User: The target is a DUF6894 domain-containing protein from Rhizobium radiobacter.

Target sequence: MPRYFFHVRDAEGLSVDTEGAMLSDDERACIEAVQAAREMLAEKILKNEVVDGAEFEVVRGDGVLVAKIPLKSVVRFE

Starting nanobody, numbered sequentially along the chain: QVQLVETGGGLVQAGGSLRLSCAASGSTSSIYSMGWFRQAPGKEREFVATIRLSDGSTYYADSVKGRFTISRDNGKNMVYLQMHSLKPEDTAIYYCAAQRRLRGSPVPIYAYWGQGTQVTVSS

Structure prediction before any mutation:
Amino acid sequence: MPRYFFHVRDAEGLSVDTEGAMLSDDERACIEAVQAAREMLAEKILKNEVVDGAEFEVVRGDGVLVAKIPLKSVVRFE
Amino acid sequence: QVQLVETGGGLVQAGGSLRLSCAASGSTSSIYSMGWFRQAPGKEREFVATIRLSDGSTYYADSVKGRFTISRDNGKNMVYLQMHSLKPEDTAIYYCAAQRRLRGSPVPIYAYWGQGTQVTVSS
Repeated sequence: MPRYFFHVRDAEGLSVDTEGAMLSDDERACIEAVQAAREMLAEKILKNEVVDGAEFEVVRGDGVLVAKIPLKSVVRFE
Repeated sequence: QVQLVETGGGLVQAGGSLRLSCAASGSTSSIYSMGWFRQAPGKEREFVATIRLSDGSTYYADSVKGRFTISRDNGKNMVYLQMHSLKPEDTAIYYCAAQRRLRGSPVPIYAYWGQGTQVTVSS
């Protein structure tokens, strides 16, 4: 199983994930990143914190950027 | 809920040494790693070093390898950053941070951050 890293970029910079997670494939990694983004967004809303354009940068163990997932993109507004 | 408090910052001449400390308190059983980031004025926050609390495995940014050492005490509530051969470009606010996993998710995050301690390296 490949290892995937879930870095978080925000207005202050990049929070590098040095641990990562072992996941079956790129699609699973994106699913997990979306779920984590929803949880992070929910926590920010509950604390009345700024959602400042933060995003996950999902990177596979071989260095390939798999996805960028803005926290705002996991919520739908009309 | 976890609180992180940094100490040990200060002014030091180039080539000198400093040791930063980070004390964790509160619900610390949920934390599996602690580490350091730094931010200089006008620059992005930069990863420095991290240590896994369960086994002591360490990771370093390339810019500090060989000069900085991260360690923990026996109680695992304290993490240290020993800095040697300091350069003016190491001048920054140093932040302690701790990783946990979100509930039901394998994705780790830096959920807890200290207020920072200033390190100034003069030439």

Expert: All structures here are modeled, so every effect on binding is a prediction, not a measurement.

User: Does replacing the binder's S105 and P106 in CDR3, as S105Y with P106I, weaken its hold?

Expert: Yes, the predicted hold weakens. S105 grazes the target's helix at E32 and A36, and P106 rests against E32. The variant has no reliable pose. Added bulk or lost proline rigidity could be responsible.

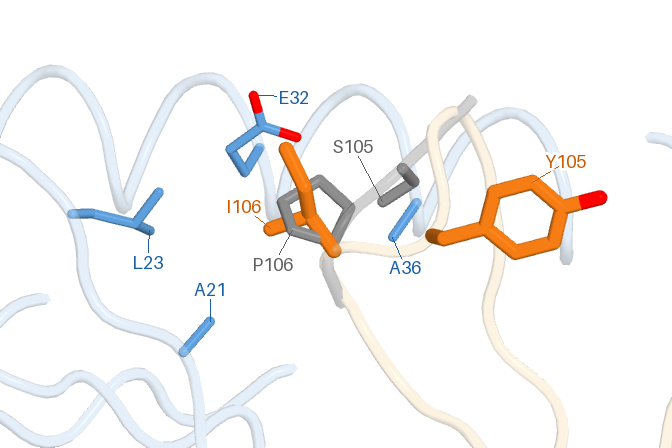
S105Y and P106I near target E32 and A36, with old side chains gray, new ones orange and target residues blue. Throughout, dashed lines are the polar contacts of just the one model drawn; a bond that most other predictions lack is treated as absent in the text.

User: Does S105Y with V107Y impair binding?

Expert: Yes, predicted binding is impaired. The binder's V107, also in CDR3, nestles among target F6, F56, E32 and A36, where strands meet the helix. Tyrosine may crowd this largely hydrophobic patch, but the pose is uncertain and S105Y could contribute.

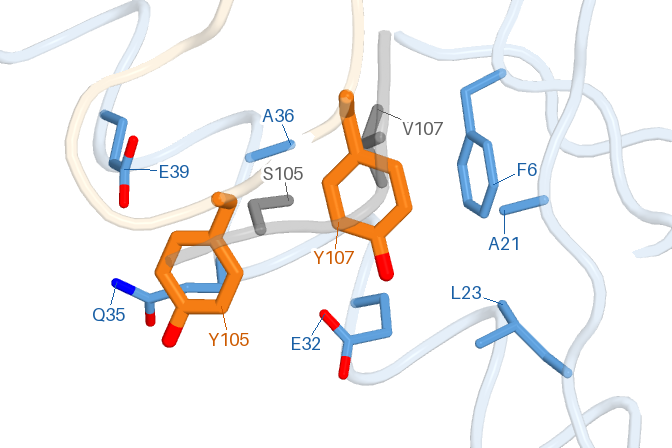
S105Y and V107Y near target F6, E32 and A36.

User: Is R103K with P108F, both in CDR3, favorable or unfavorable?

Expert: Strongly unfavorable, by prediction. In the parent sequence, R103 skims target E39 and P108 lies against target D17. No dependable pose emerges, and the two effects cannot be separated.

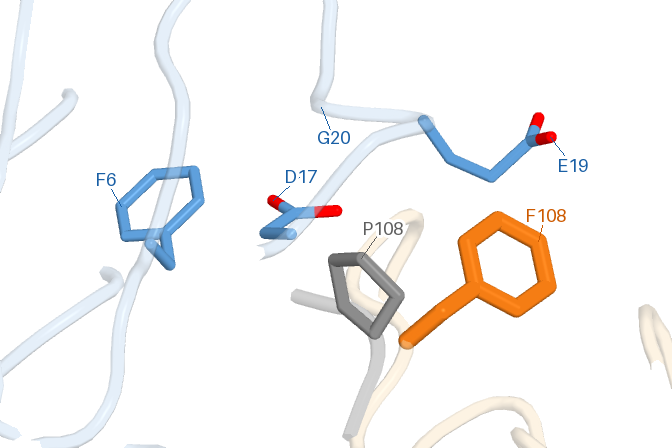
P108F, overlaid on the earlier pose, near target F6, D17 and E19.

User: Would I109D, in CDR3, bind better or worse than the parent sequence?

Expert: Worse, in the prediction. The binder's I109 leans on target M40, and with aspartate the pose becomes uncertain. A negative charge probably suits neither that greasy methionine nor the acidic E43 nearby.

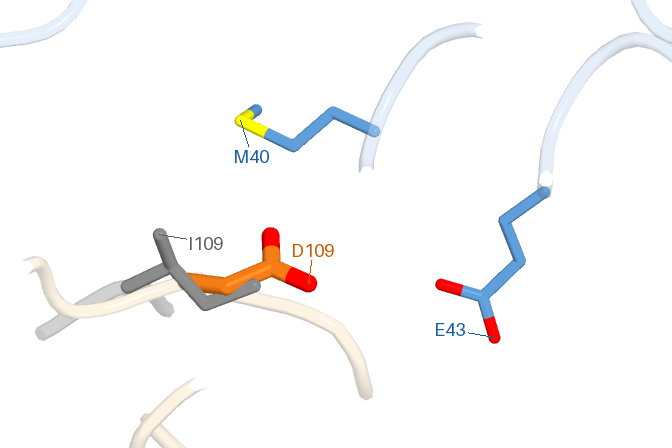
I109D near target M40 and E43.

User: Does Q99E, in CDR3, loosen the binder's grip?

Expert: No, the predicted grip is about the same. Q99 brushes the target's D17–E19 loop, while glutamate makes no lasting contact. Binder Y59 and R101 gain contacts with target E19, perhaps offsetting those lost by binder Q39, L102 and Y110.

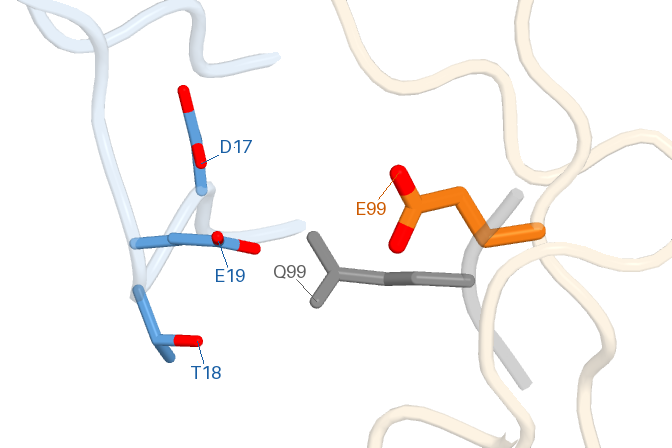
Q99E near target D17, T18 and E19.

User: Is binding impaired by R52K in CDR2 with Y110K in CDR3?

Expert: Yes, modeled binding suffers. The binder's R52 forms a salt bridge with target E19, while Y110 lies against target S15 and hydrogen-bonds to the V16 backbone. The variant has no trustworthy pose. Lysine keeps arginine's charge but not its shape, and lacks tyrosine's ring, so either replacement could matter.

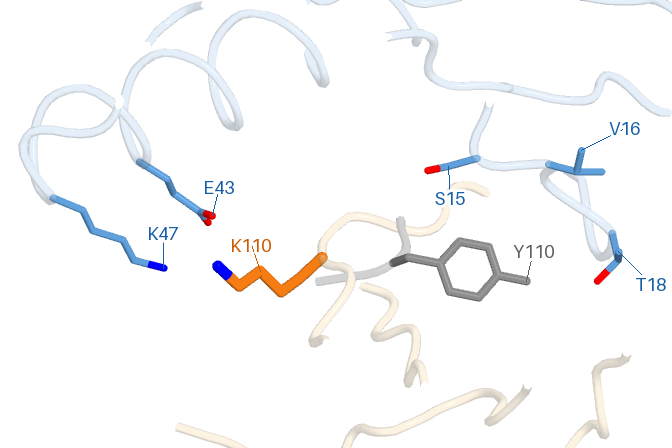
Y110K, overlaid on the earlier pose, near target S15, V16 and T18.

User: Is L102H with V107H favorable or unfavorable?

Expert: It is predicted to be very unfavorable. The binder's L102, in CDR3, rests on target A36 and E39, and V107 sits by target F6 and F56. The pose becomes unreliable, plausibly because polar rings replace hydrophobic packing.

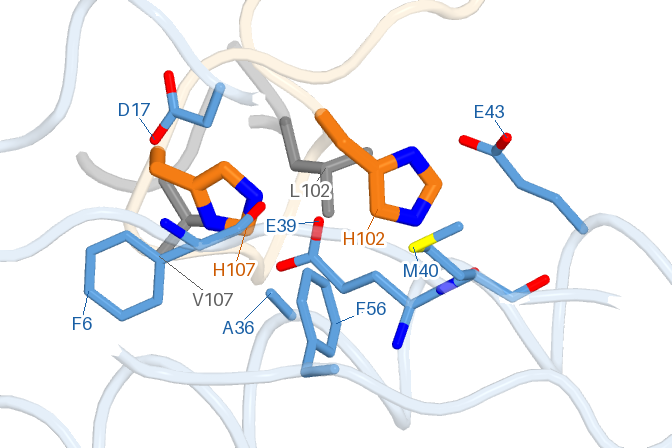
L102H and V107H, overlaid on the earlier pose, near target F6, A36, M40 and F56.

User: Would V107L bind better or worse?

Expert: Neither; the prediction is about the same. Leucine keeps valine's contacts with target F6 and A36 but loses E32 and F56, while binder G104 gains a backbone hydrogen bond to target E39. The site seems to tolerate another aliphatic shape.

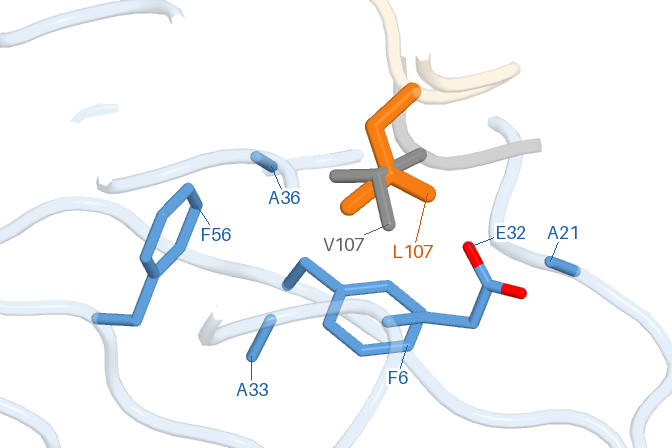
V107L near target F6, E32, A36 and F56.

User: Does Y110W reduce the hold?

Expert: No, the computed hold is essentially unaffected. Like tyrosine, tryptophan offers a ring and a hydrogen-bond donor, and it preserves the contacts with target S15 and V16. Binder L102 also reaches target M40.

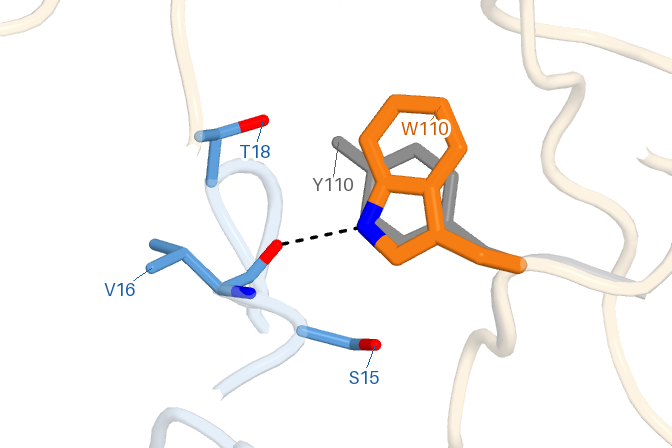
Y110W near target S15 and V16.

User: Does Y59N, in CDR2, impair binding?

Expert: No, predicted binding stays intact. Asparagine touches target T18 as tyrosine does, so the ring appears dispensable.

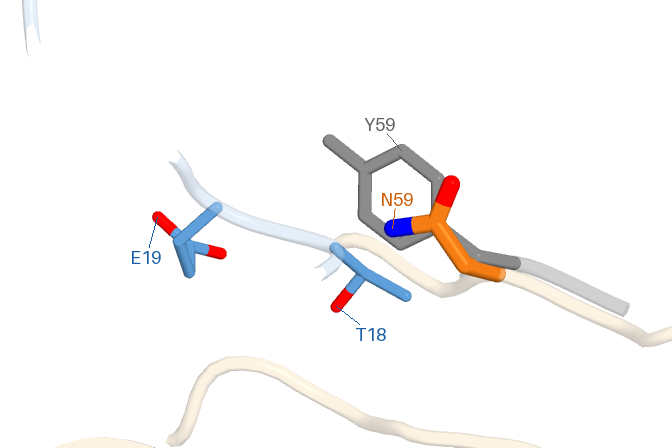
Y59N near target T18 and E19.

User: Is P108V favorable or unfavorable?

Expert: Favorable, by prediction, and it enters the parent sequence. Proline lies against target D17, whereas valine meets E19. Binder R100 gains a salt bridge with target E39, while V107 loses touch with target E32. Removing proline's backbone constraint may let CDR3 settle better.

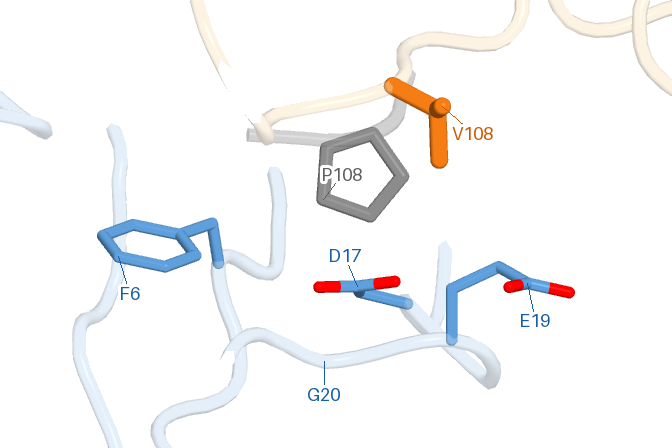
P108V near target D17 and E19.

User: Would Y59D with R103K bind better or worse than this parent sequence?

Expert: Far worse, in the prediction. The binder's Y59 touches target T18, and R103 now makes a backbone hydrogen bond to target E39. The variant has no reliable pose. Aspartate may be repelled by the acidic target loop, but R103K appears in another large predicted loss and is also suspect.

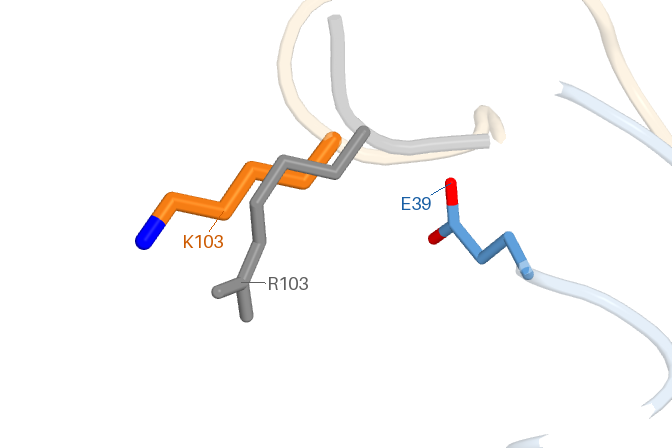
R103K, overlaid on the earlier pose, near target E39.

User: Does I31F, in CDR1, weaken the hold?

Expert: No, the predicted hold is much the same. Neither side chain keeps in contact with the target.

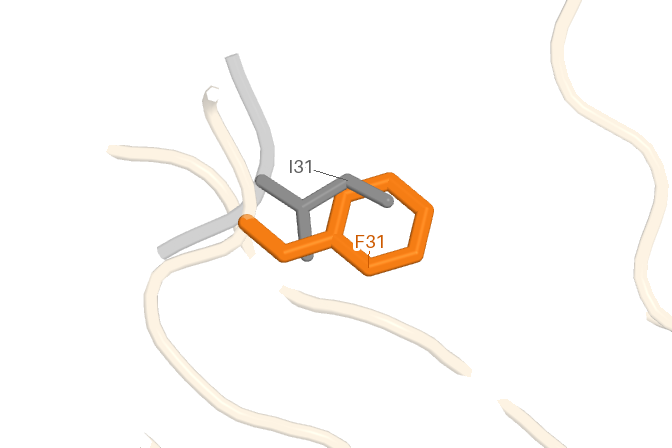
I31F, with no target residue close enough to draw.

User: Does R100K, in CDR3, impair binding?

Expert: No, modeled binding is preserved. Arginine forms salt bridges with target E39 and E43, and lysine keeps the one to E43. A positive charge facing E43 seems sufficient.

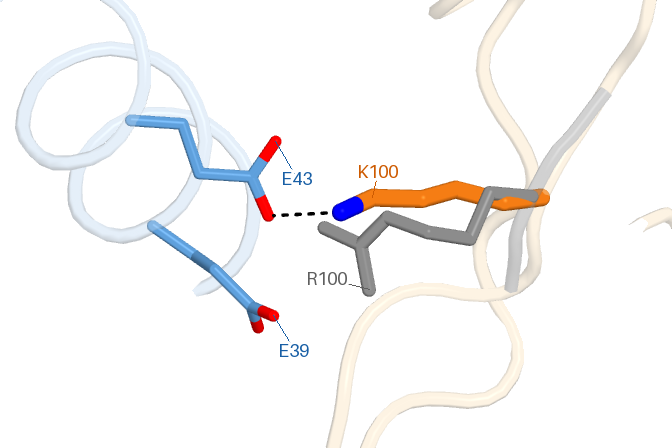
R100K near target E39 and E43.

User: Is Y110G favorable or unfavorable?

Expert: Strongly unfavorable, by prediction. Glycine removes the ring lying against target S15, and the pose becomes uncertain. Since tryptophan is tolerated, aromatic bulk probably matters here, though glycine may also loosen the loop.

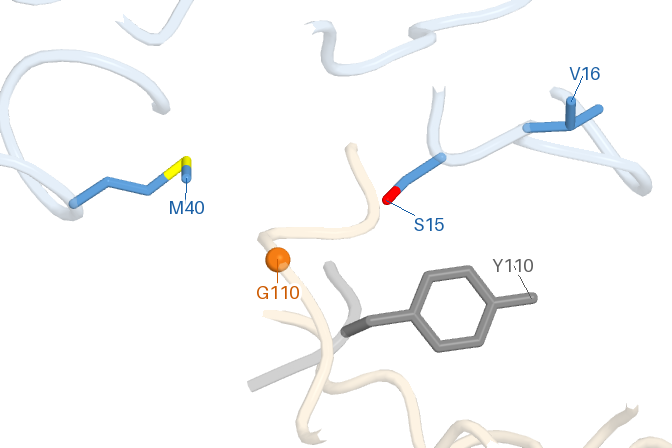
Y110G near target S15, V16 and M40.

User: Would L102I with V107I bind better or worse?

Expert: Far better, in the prediction, and both join the parent sequence. Binder I102 keeps target A36 and E39 and adds M40. Binder I107 keeps target F6, A36 and F56 and regains E32. Isoleucine's branching may fit these surfaces more closely, but neither replacement can be credited alone.

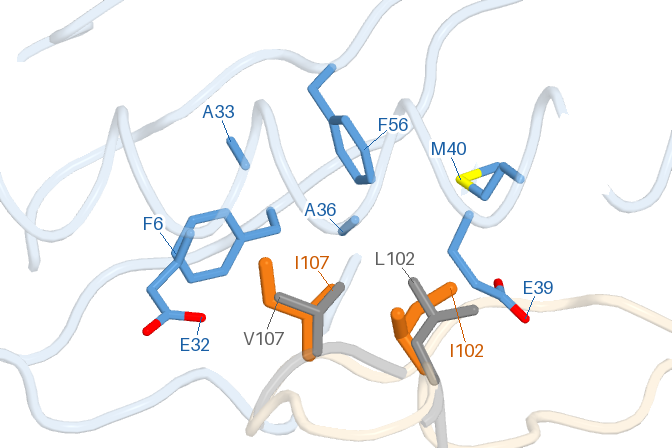
L102I and V107I near target F6, E32, A36, M40 and F56.

User: Does S105T loosen the grip?

Expert: No, the predicted grip tightens, and the replacement is kept. Serine only grazes target E32 and A36, whereas threonine sits against Q35 and A36, probably helped by its extra methyl group. Binder R103 gains packing against target E39, though binder Q39 loses its hydrogen bond to target E12, and R100 its bridge to E39.

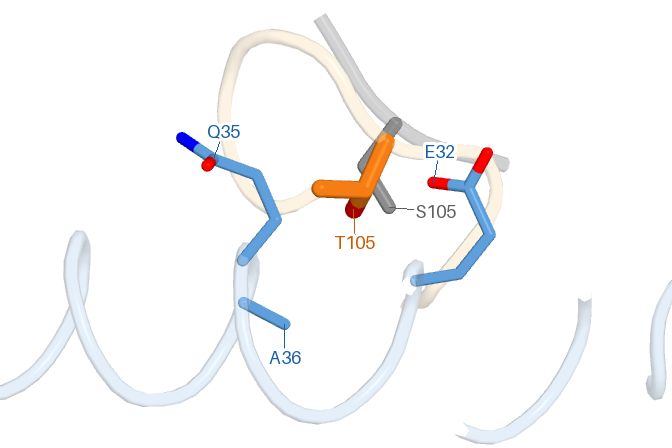
S105T near target E32, Q35 and A36.

User: Does Q99H impair binding?

Expert: Yes, predicted binding is severely impaired. Glutamine brushes target D17 and E19, histidine brushes only E19, and binder Q39 regains its hydrogen bond to target E12. These small shifts do not explain the loss.

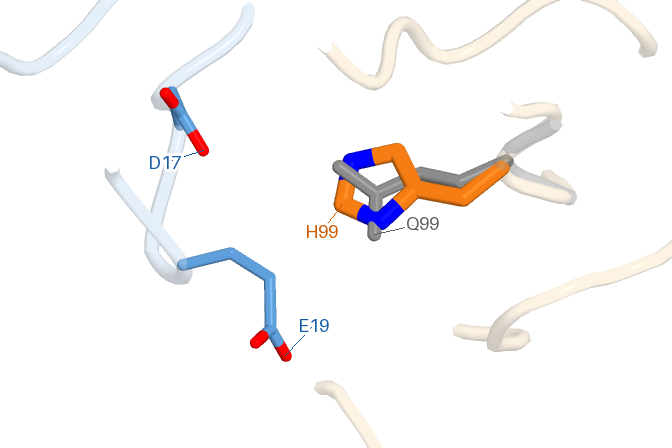
Q99H near target D17 and E19.

User: Which design is best overall?

Expert: The one carrying L102I, S105T, V107I and P108V. It is predicted to bind far better than the start, with a confidently modeled interface.

Final sequence: QVQLVETGGGLVQAGGSLRLSCAASGSTSSIYSMGWFRQAPGKEREFVATIRLSDGSTYYADSVKGRFTISRDNGKNMVYLQMHSLKPEDTAIYYCAAQRRIRGTPIVIYAYWGQGTQVTVSS

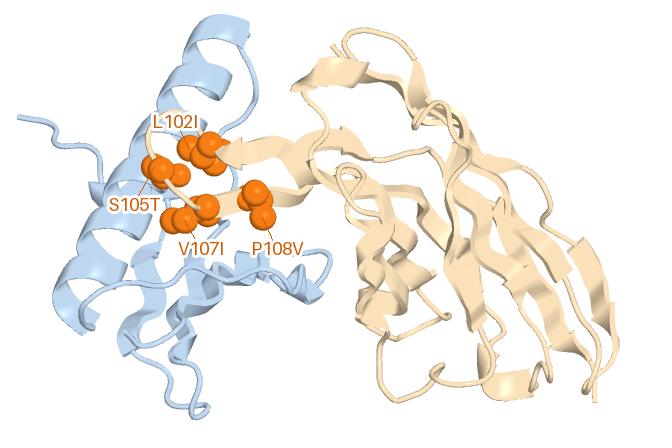
The final complex, with the target pale blue, the binder pale orange and the changed side chains as orange spheres.

User: What does this target want from a binder?

Expert: The predictions favor compact, branched side chains in CDR3: I102 and I109 against target M40, I107 among target F6, A36 and F56, T105 on the helix, and V108 beside target E19. They also favor an aromatic residue at binder position 110.

Positive charges complement the acidic surface, with binder R52 meeting target E19, R103 meeting E39, and arginine or lysine at 100 meeting E43. The binder's framework also contacts the target, F37 at S15, E44 at R9, R45 at E12 and F47 at V16 and T18, though no variant tests these.

The predictions argue against aspartate at binder position 109, glycine at 110 and histidine at 99. Rings at 102, 105, 107 or 108, along with P106I, R103K, R52K, Y110K and Y59D, also warrant caution, but that evidence comes only from paired replacements.